Fitting a minibinder to an EVE domain protein

A small alanine sits at the center of this site, with a glycine beside it, a lysine-bearing loop on one side and a cluster of arginines on the other. It belongs to the target, an EVE domain-containing protein from Paenibacillaceae. All structures and binding effects here are computed estimates, and none has been tested experimentally.

Target sequence: MSGSNYLFITKPTTWERLVKDPNKFWPVNARNSRTLSGLEKGNEIIIYLTQKSVIAGIAEVTEELKGTNKPFIIAGDIYEYYLTMNYKFILDKNHLIPMKSVLNELDITKGLKNWGAGFQRSNRRLSDSDFRLLKEKIINNFEKQSTEGTTD

Starting binder, 68 residues in four helices: MSEEELEEELYEDVMKDSNGDEEAMLEGAAEFMKKTGNISPEMFRLAERVFGFEDEDIEEVKELIRSQ

Backbone model:
């Protein structure tokens, strides 16, 4: 169970496309297909956005990893596999969680001077405690977002 | 050497030649551990935290160390 706690890492522009995709596919390359082959329906995944360095939400796996003969091409990179998602909690621009606000609370980053290199890959495993901490913060911000109402 | 100094040397040595390439980072980590002689559970945990290596990545680093 703890081996299924992941943070998925993507660019803000890619995130916008993934959320709008009616199929809700999350492309996975061949190398990461081995790492992510154990994800099952119902597993939850935390979403991190590069460039802005923010936590953006929680996805739930709705179908296990599958291969495809029609690979996804994203910025010249080839993705031969995919997960299917339900985006349970999507934080709007005003409720994103800065990674810097949690660095000293997380097992994966506390005490590190050079934390950024670990967020340049496509996914990162989280401890149970890191996952629960981030999930609690995401849900809290989502609830604020829902009760405050967005007027844009 | 303090943990902070080791972290900085590991980071700088690996990143100078990897240019963000995932396989080059694995090779760089293996080379750093071999040339410093620091091949230990603590060193693998540090590399995992700094670079975000998965279990499969750590196994590949170990294989690269053995292959030389």
């Amino acid at each position: 169970m703890s081996g299924s706690n992941y943070l998925f890492i993507t660019k803000p522009t890619t995130w916008e496309r993934l959320v709008k995709d009616p199929n809700k596919f999350w492309p996975v390359n061949a190398r990461n297909s081995r790492t992510l082959s154990g994800l099952e329906k119902g597993n939850e995944i935390i979403i991190y956005l590069t460039q802005k360095s923010v936590i953006a939400g929680i996805a739930e796996v709705t179908e296990e990893l599958k291969g495809t003969n029609k690979p996804f091409i994203i910025a010249g990179d080839i993705y031969e596999y995919y997960l299917t998602m339900n985006y349970k909690f999507i934080l709007d621009k005003n409720h994103l969680i800065p990674m810097k606000s949690v660095l000293n609370e997380l097992d994966i980053t506390k005490g590190l001077k050079n934390w950024g290199a670990g967020f340049q890959r496509s996914n990162r495993r989280l401890s149970d405690s890191d996952f629960r901490l981030l999930k609690e913060k995401i849900i809290n911000n989502f609830e604020k977002q829902s009760t405050e109402g967005t007027t844009d | 050497m303090s943990e902070e100094e080791l972290e900085e040397e590991l980071y700088e040595d690996v990143m100078k030649d990897s240019n963000g390439d995932e396989e080059a980072m694995l090779e760089g980590a293996a080379e750093f551990m071999k040339k410093t002689g620091n091949i230990s559970p603590e060193m693998f945990r540090l590399a995992e935290r700094v670079f975000g290596f998965e279990d499969e990545d750590i196994e590949e680093v170990k294989e690269l160390i053995r292959s030389q």

The binder's Y11, M15 and F51 gather around that alanine, the target's A117. Binder residues E7 and R49 hydrogen-bond to the backbone of the target's D107–N114 loop, while acidic side chains face target arginines R31, R121 and R125. Each candidate mutates the best design so far, initially this one, and is compared with it.

The first candidate, E7Y/E48V/F53L, is computed to be unfavorable. The mutations remove E7's hydrogen bonds to the target's K113 and N114 backbone and E48's salt bridge to target R125, and shrink a loop residue that grazes target R121. No reliable binding pose emerges, so the cause is uncertain.

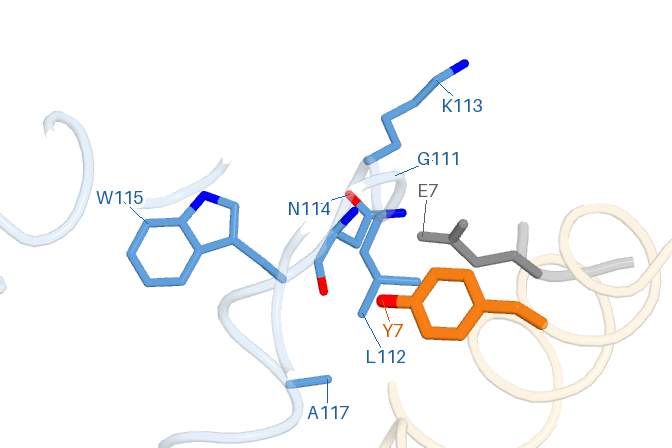
E7Y beside target L112, K113 and N114, with the old side chain in gray, the new one in orange and target residues in blue. Each close-up shows one of several predicted models, with close polar atoms joined by dashes; the text goes by what most predictions agree on, which may be fewer bonds.

E23D, in helix 2, is predicted to make little difference. The glutamate has no stable contact, and the aspartate forms a salt bridge with target R31. That arginine already has acidic partners, which may be why another adds little.

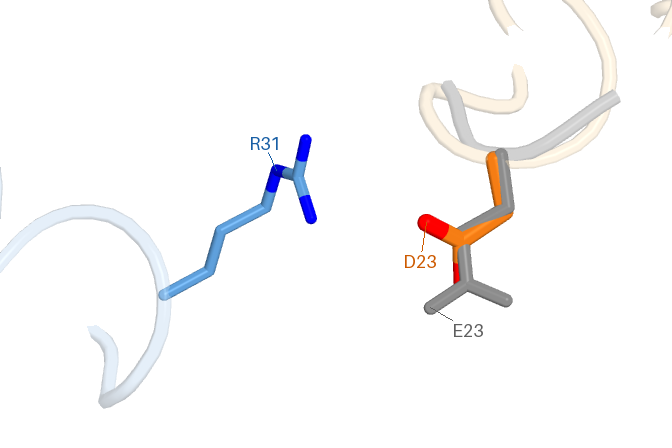
E23D with target R31.

For E4A, the computed effect is also neutral. This helix 1 glutamate only brushes target K113, so little is lost when alanine falls short of it.

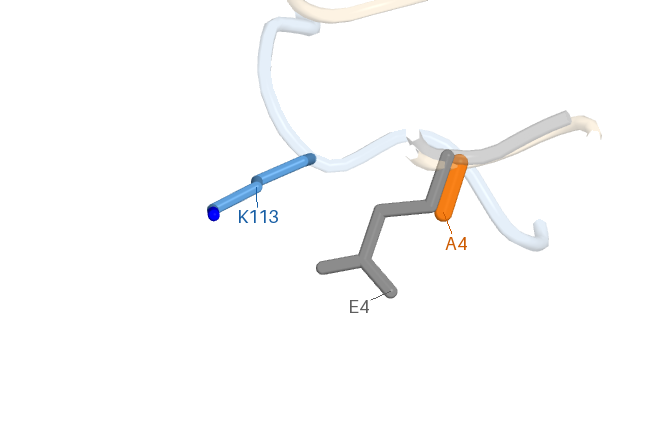
E4A with target K113.

L46A/F51Q/E56L is computed to be strongly unfavorable. Binder L46 and E56 make only glancing contacts, whereas F51 in helix 3 rests against target A117. Trading that ring for a polar amide is a plausible cause, but the mutations come together and the pose is too uncertain to interpret.

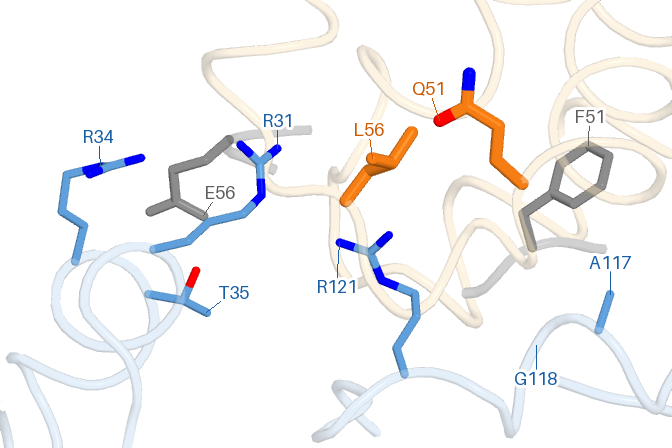
F51Q and E56L laid onto the earlier pose, near target R34, T35 and A117.

E8K leaves predicted binding about level. Either side chain barely reaches target N114 from helix 1. New hydrogen bonds from binder E7 to N114 and from the G52 backbone to target R121 bring no clear benefit, and the starting design stays.

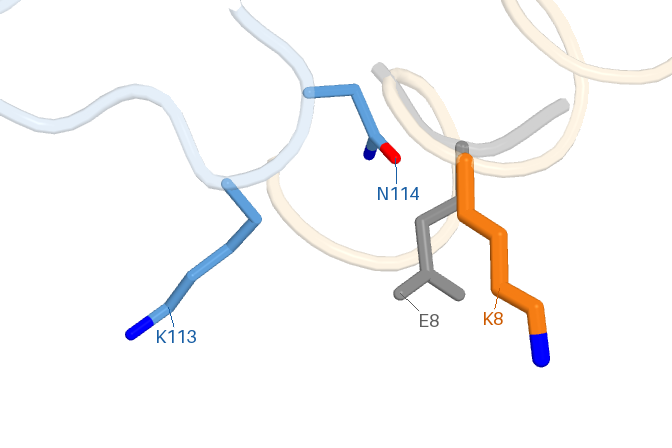
E8K with target K113 and N114.

V50L, in helix 3, is computed to be favorable. Both residues make a backbone hydrogen bond with target G118, but the longer leucine also packs against target N114 and A117. That added packing probably outweighs the loss of binder E54's hydrogen bond to the R125 backbone. This becomes the best design so far.

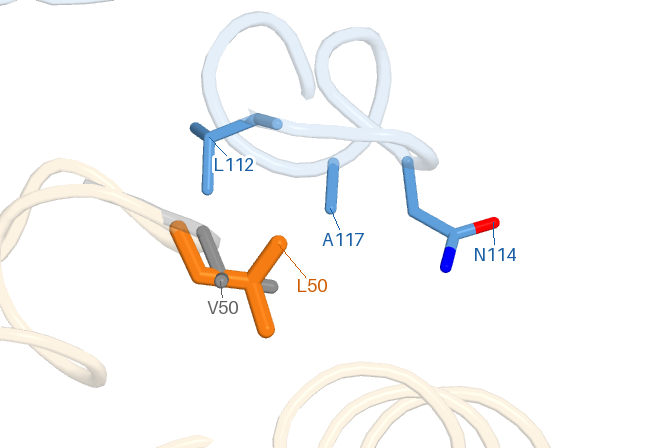
V50L with target L112, N114 and A117.

At the same position, L50Y proves strongly unfavorable in the calculation. Leucine's fit against N114 and A117 gives way to a model with no trustworthy pose. The space may accept one more carbon than valine without accommodating an aromatic ring.

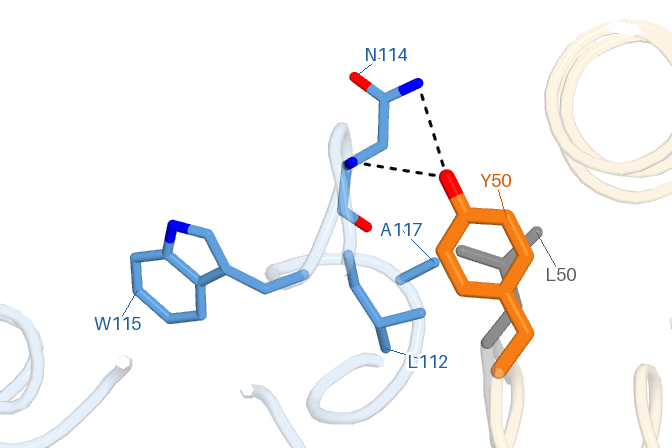
L50Y with target L112, N114, W115 and A117.

E22L/E23Q/F51S is computed to be highly unfavorable. In the best design so far, both helix 2 glutamates form salt bridges with target R31, and neither replacement carries a charge. Serine also offers far less surface to A117 than phenylalanine does. With no dependable pose, these losses cannot be separated.

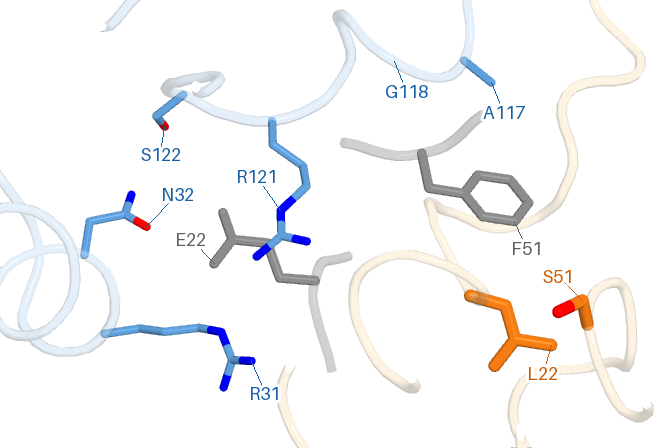
E22L and F51S laid onto the earlier pose, near target R31, A117 and R121.

With E7Q/E22L/F51V, the computed effect is again very unfavorable. Glutamine removes the charge facing the target's K113–N114 backbone, leucine cannot form E22's salt bridge, and valine is hydrophobic but much smaller than F51. Any of these could contribute, and the model cannot place the binder with confidence.

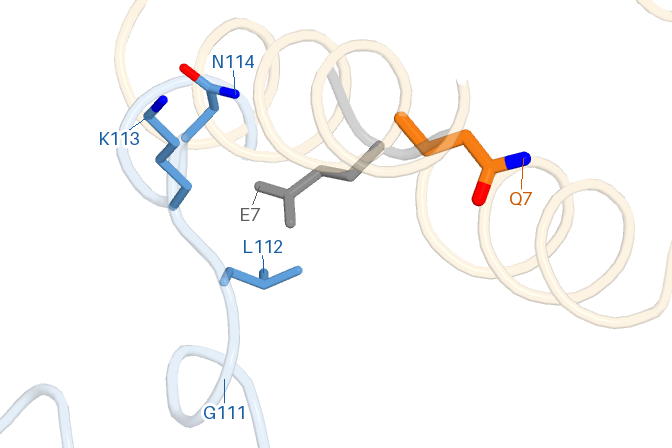
E7Q laid onto the earlier pose, beside target L112, K113 and N114.

D13Y/M25Q/L26I is computed to be favorable. In helix 2, M25 only skims the target, while glutamine's amide hydrogen-bonds to the A117 backbone. Binder position 13 stays off the interface, and position 26 still just grazes target R31. Elsewhere, binder G52 gains a backbone bond to R121 and D55 a salt bridge to R125. The glutamine is an appealing explanation, but it is not tested alone. All three mutations join V50L in the best design so far.

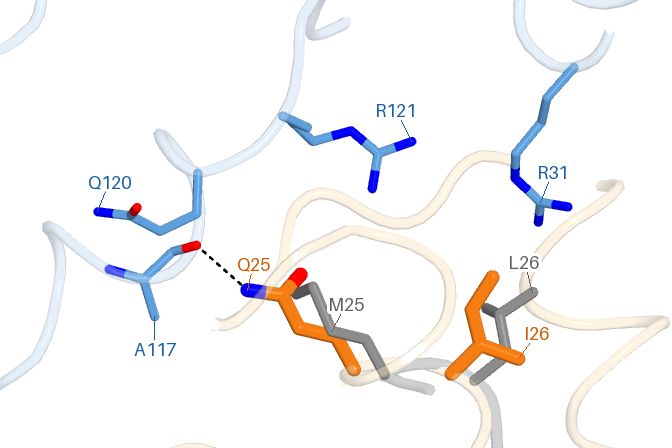
M25Q and L26I with target R31, A117, Q120 and R121.

Y11H/D57G/E60D comes out unfavorable in the prediction. Histidine keeps tyrosine's contact with target N114 but loses A117. In helix 4, glycine gives up salt bridges to R31 and R121, and the shorter aspartate at 60 no longer reaches R31. Binder M15 now touches A117 and Q25 switches its bond from A117 to R121, evidently without making up the loss.

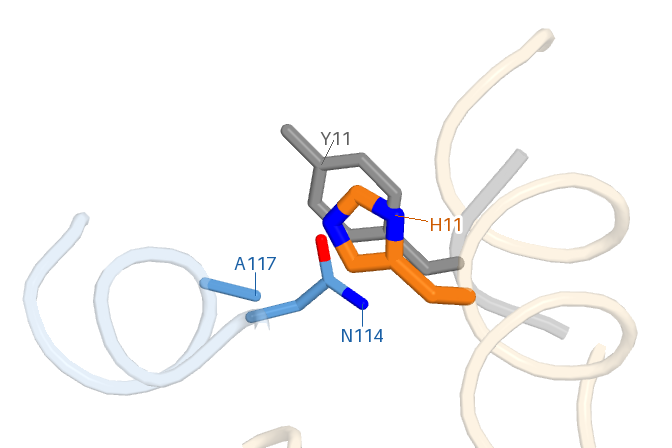
Y11H with target N114 and A117.

E8Y/F51E/E60Q is computed to be strongly unfavorable. It replaces binder E8, now hydrogen-bonded to target N114, removes the charge E60 offers R31, and puts a carboxylate where F51 covers A117. Burying a charge is usually costly, though the lack of a reliable pose leaves that a conjecture.

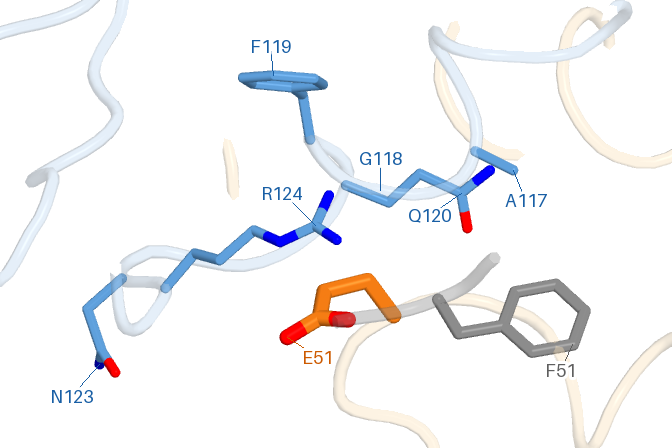
F51E with target A117, G118, Q120 and R124.

The computed result for E7D/R49P/E54R is unfavorable. Aspartate appears too short to keep E7's loop contacts. Proline, an awkward residue in helix 3, retains the backbone bond to target R124 but loses R49's bonds to the D107 and K110 backbone and its packing on L112. In the following binder loop, R54 gains hydrogen bonds to target N32 and N123, but gives up the R125 salt bridge and brings positive charge close to R31 and R121.

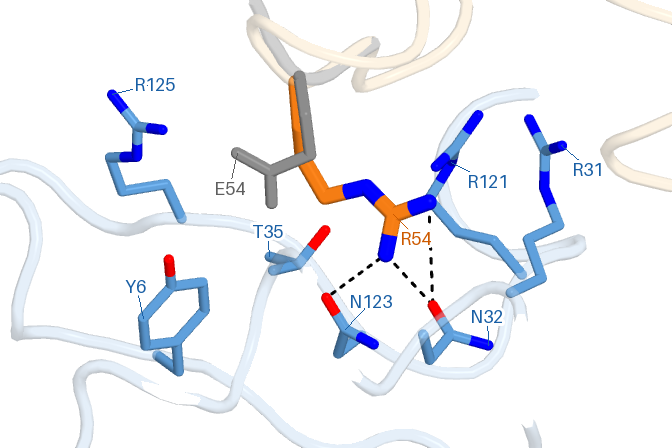
E54R with target R31, N32, R121, N123 and R125.

Y11I/R49M/L50H is likewise computed to be unfavorable. Isoleucine loses A117 and scarcely meets N114. Methionine still lies against target L112 but cannot supply arginine's hydrogen bonds to the loop, and histidine keeps the G118 backbone bond without leucine's packing on N114. Binder E7 also lets go, suggesting a loosening along the loop that new contacts from M15, E22 and Q25 do not offset.

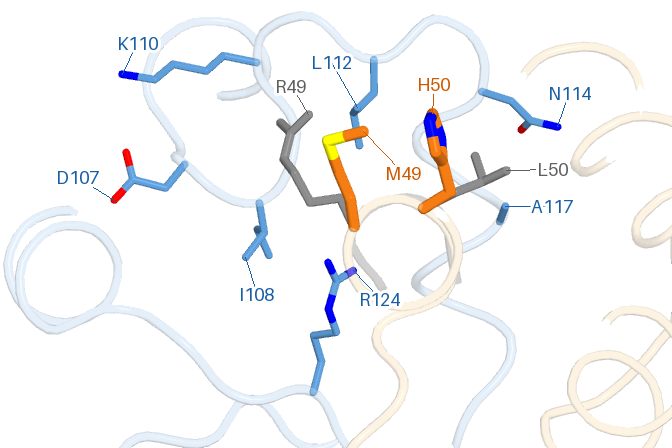
R49M and L50H with target D107, K110, L112, N114 and A117.

G20L has essentially no predicted effect. It sits in the loop after helix 1, where leucine, like glycine, hardly touches target Q120. It is not kept.

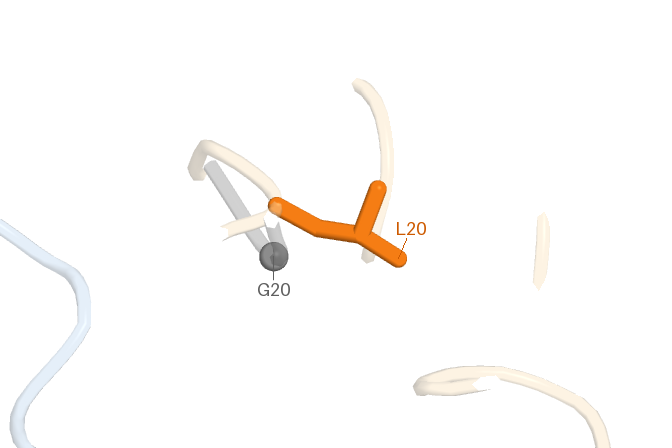
G20L, with no target residue close enough to draw.

E54M is computed to be neutral as well. Methionine gives up the salt bridge to target R125 but packs more broadly, adding Y6, N123 and R124 to T35 and R125. Meanwhile binder M15 gains A117 and Q25 loses its bond there. Packing may roughly compensate for charge, and the glutamate stays.

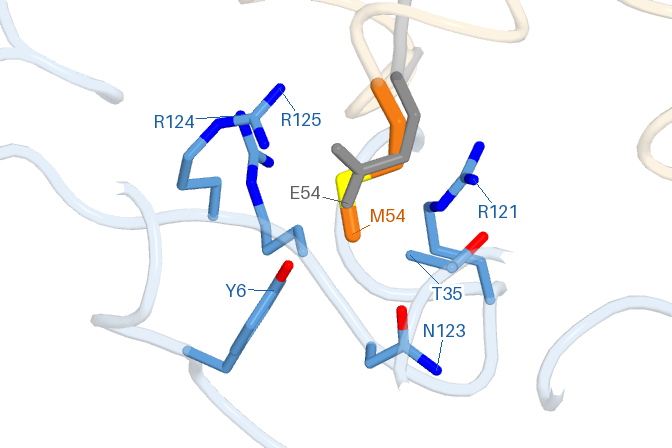
E54M with target Y6, T35, N123, R124 and R125.

K34L, in helix 2, is computed to be favorable. Neither side chain makes a lasting target contact, and binder D55 loses its salt bridge to R125, so the contacts do not explain the gain. Leucine might steady the helix, or removing a positive charge might suit this basic site. The mutation is kept.

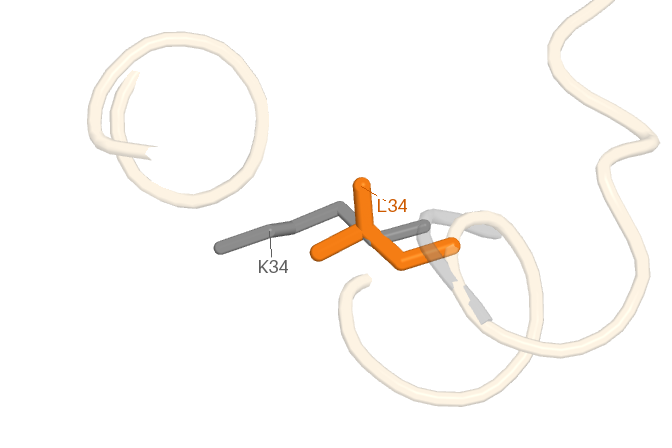
K34L, with no target residue close enough to draw.

The best design overall carries D13Y/M25Q/L26I/K34L/V50L. It is predicted to bind far better than the starting design, with a confidently modeled interface.

Final sequence: MSEEELEEELYEYVMKDSNGDEEAQIEGAAEFMLKTGNISPEMFRLAERLFGFEDEDIEEVKELIRSQ

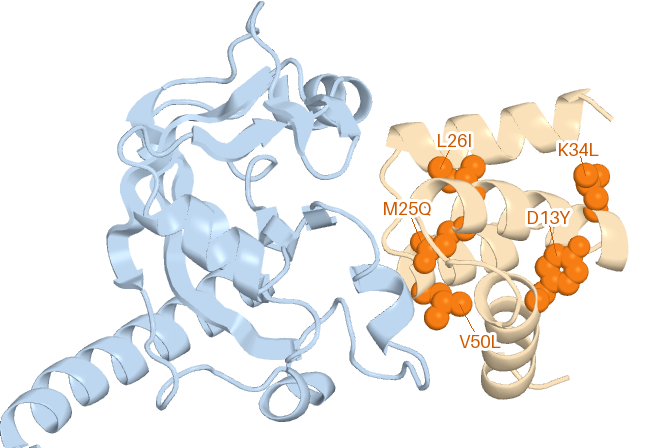
The final complex, with the target in pale blue, the binder in pale orange and the side chains that differ from the start as orange spheres.

The predictions favor a snug hydrophobic cover over the target's A117 and neighboring N114, built from binder Y11, M15, L50 and F51. Position 50 gives the clearest evidence: leucine does better than valine, and tyrosine much worse. F51 looks worth keeping, since every candidate that replaces it fares very poorly, although each carries other mutations too.

Around that center, the models favor long polar side chains that reach the target's backbone: E7 to K113 and N114, R49 to D107 and K110, and Q25 to A117. They also favor acidic E22, D57 and E60 facing target R31 and R121, while position 54 accepts either glutamate or methionine against R125. Most of this evidence comes from combined mutations. The predicted things to avoid are an aromatic ring at 50, smaller or polar residues at 51, shortening the side chains that hold the target's loop, and stripping acids or adding positive charge beside its arginines.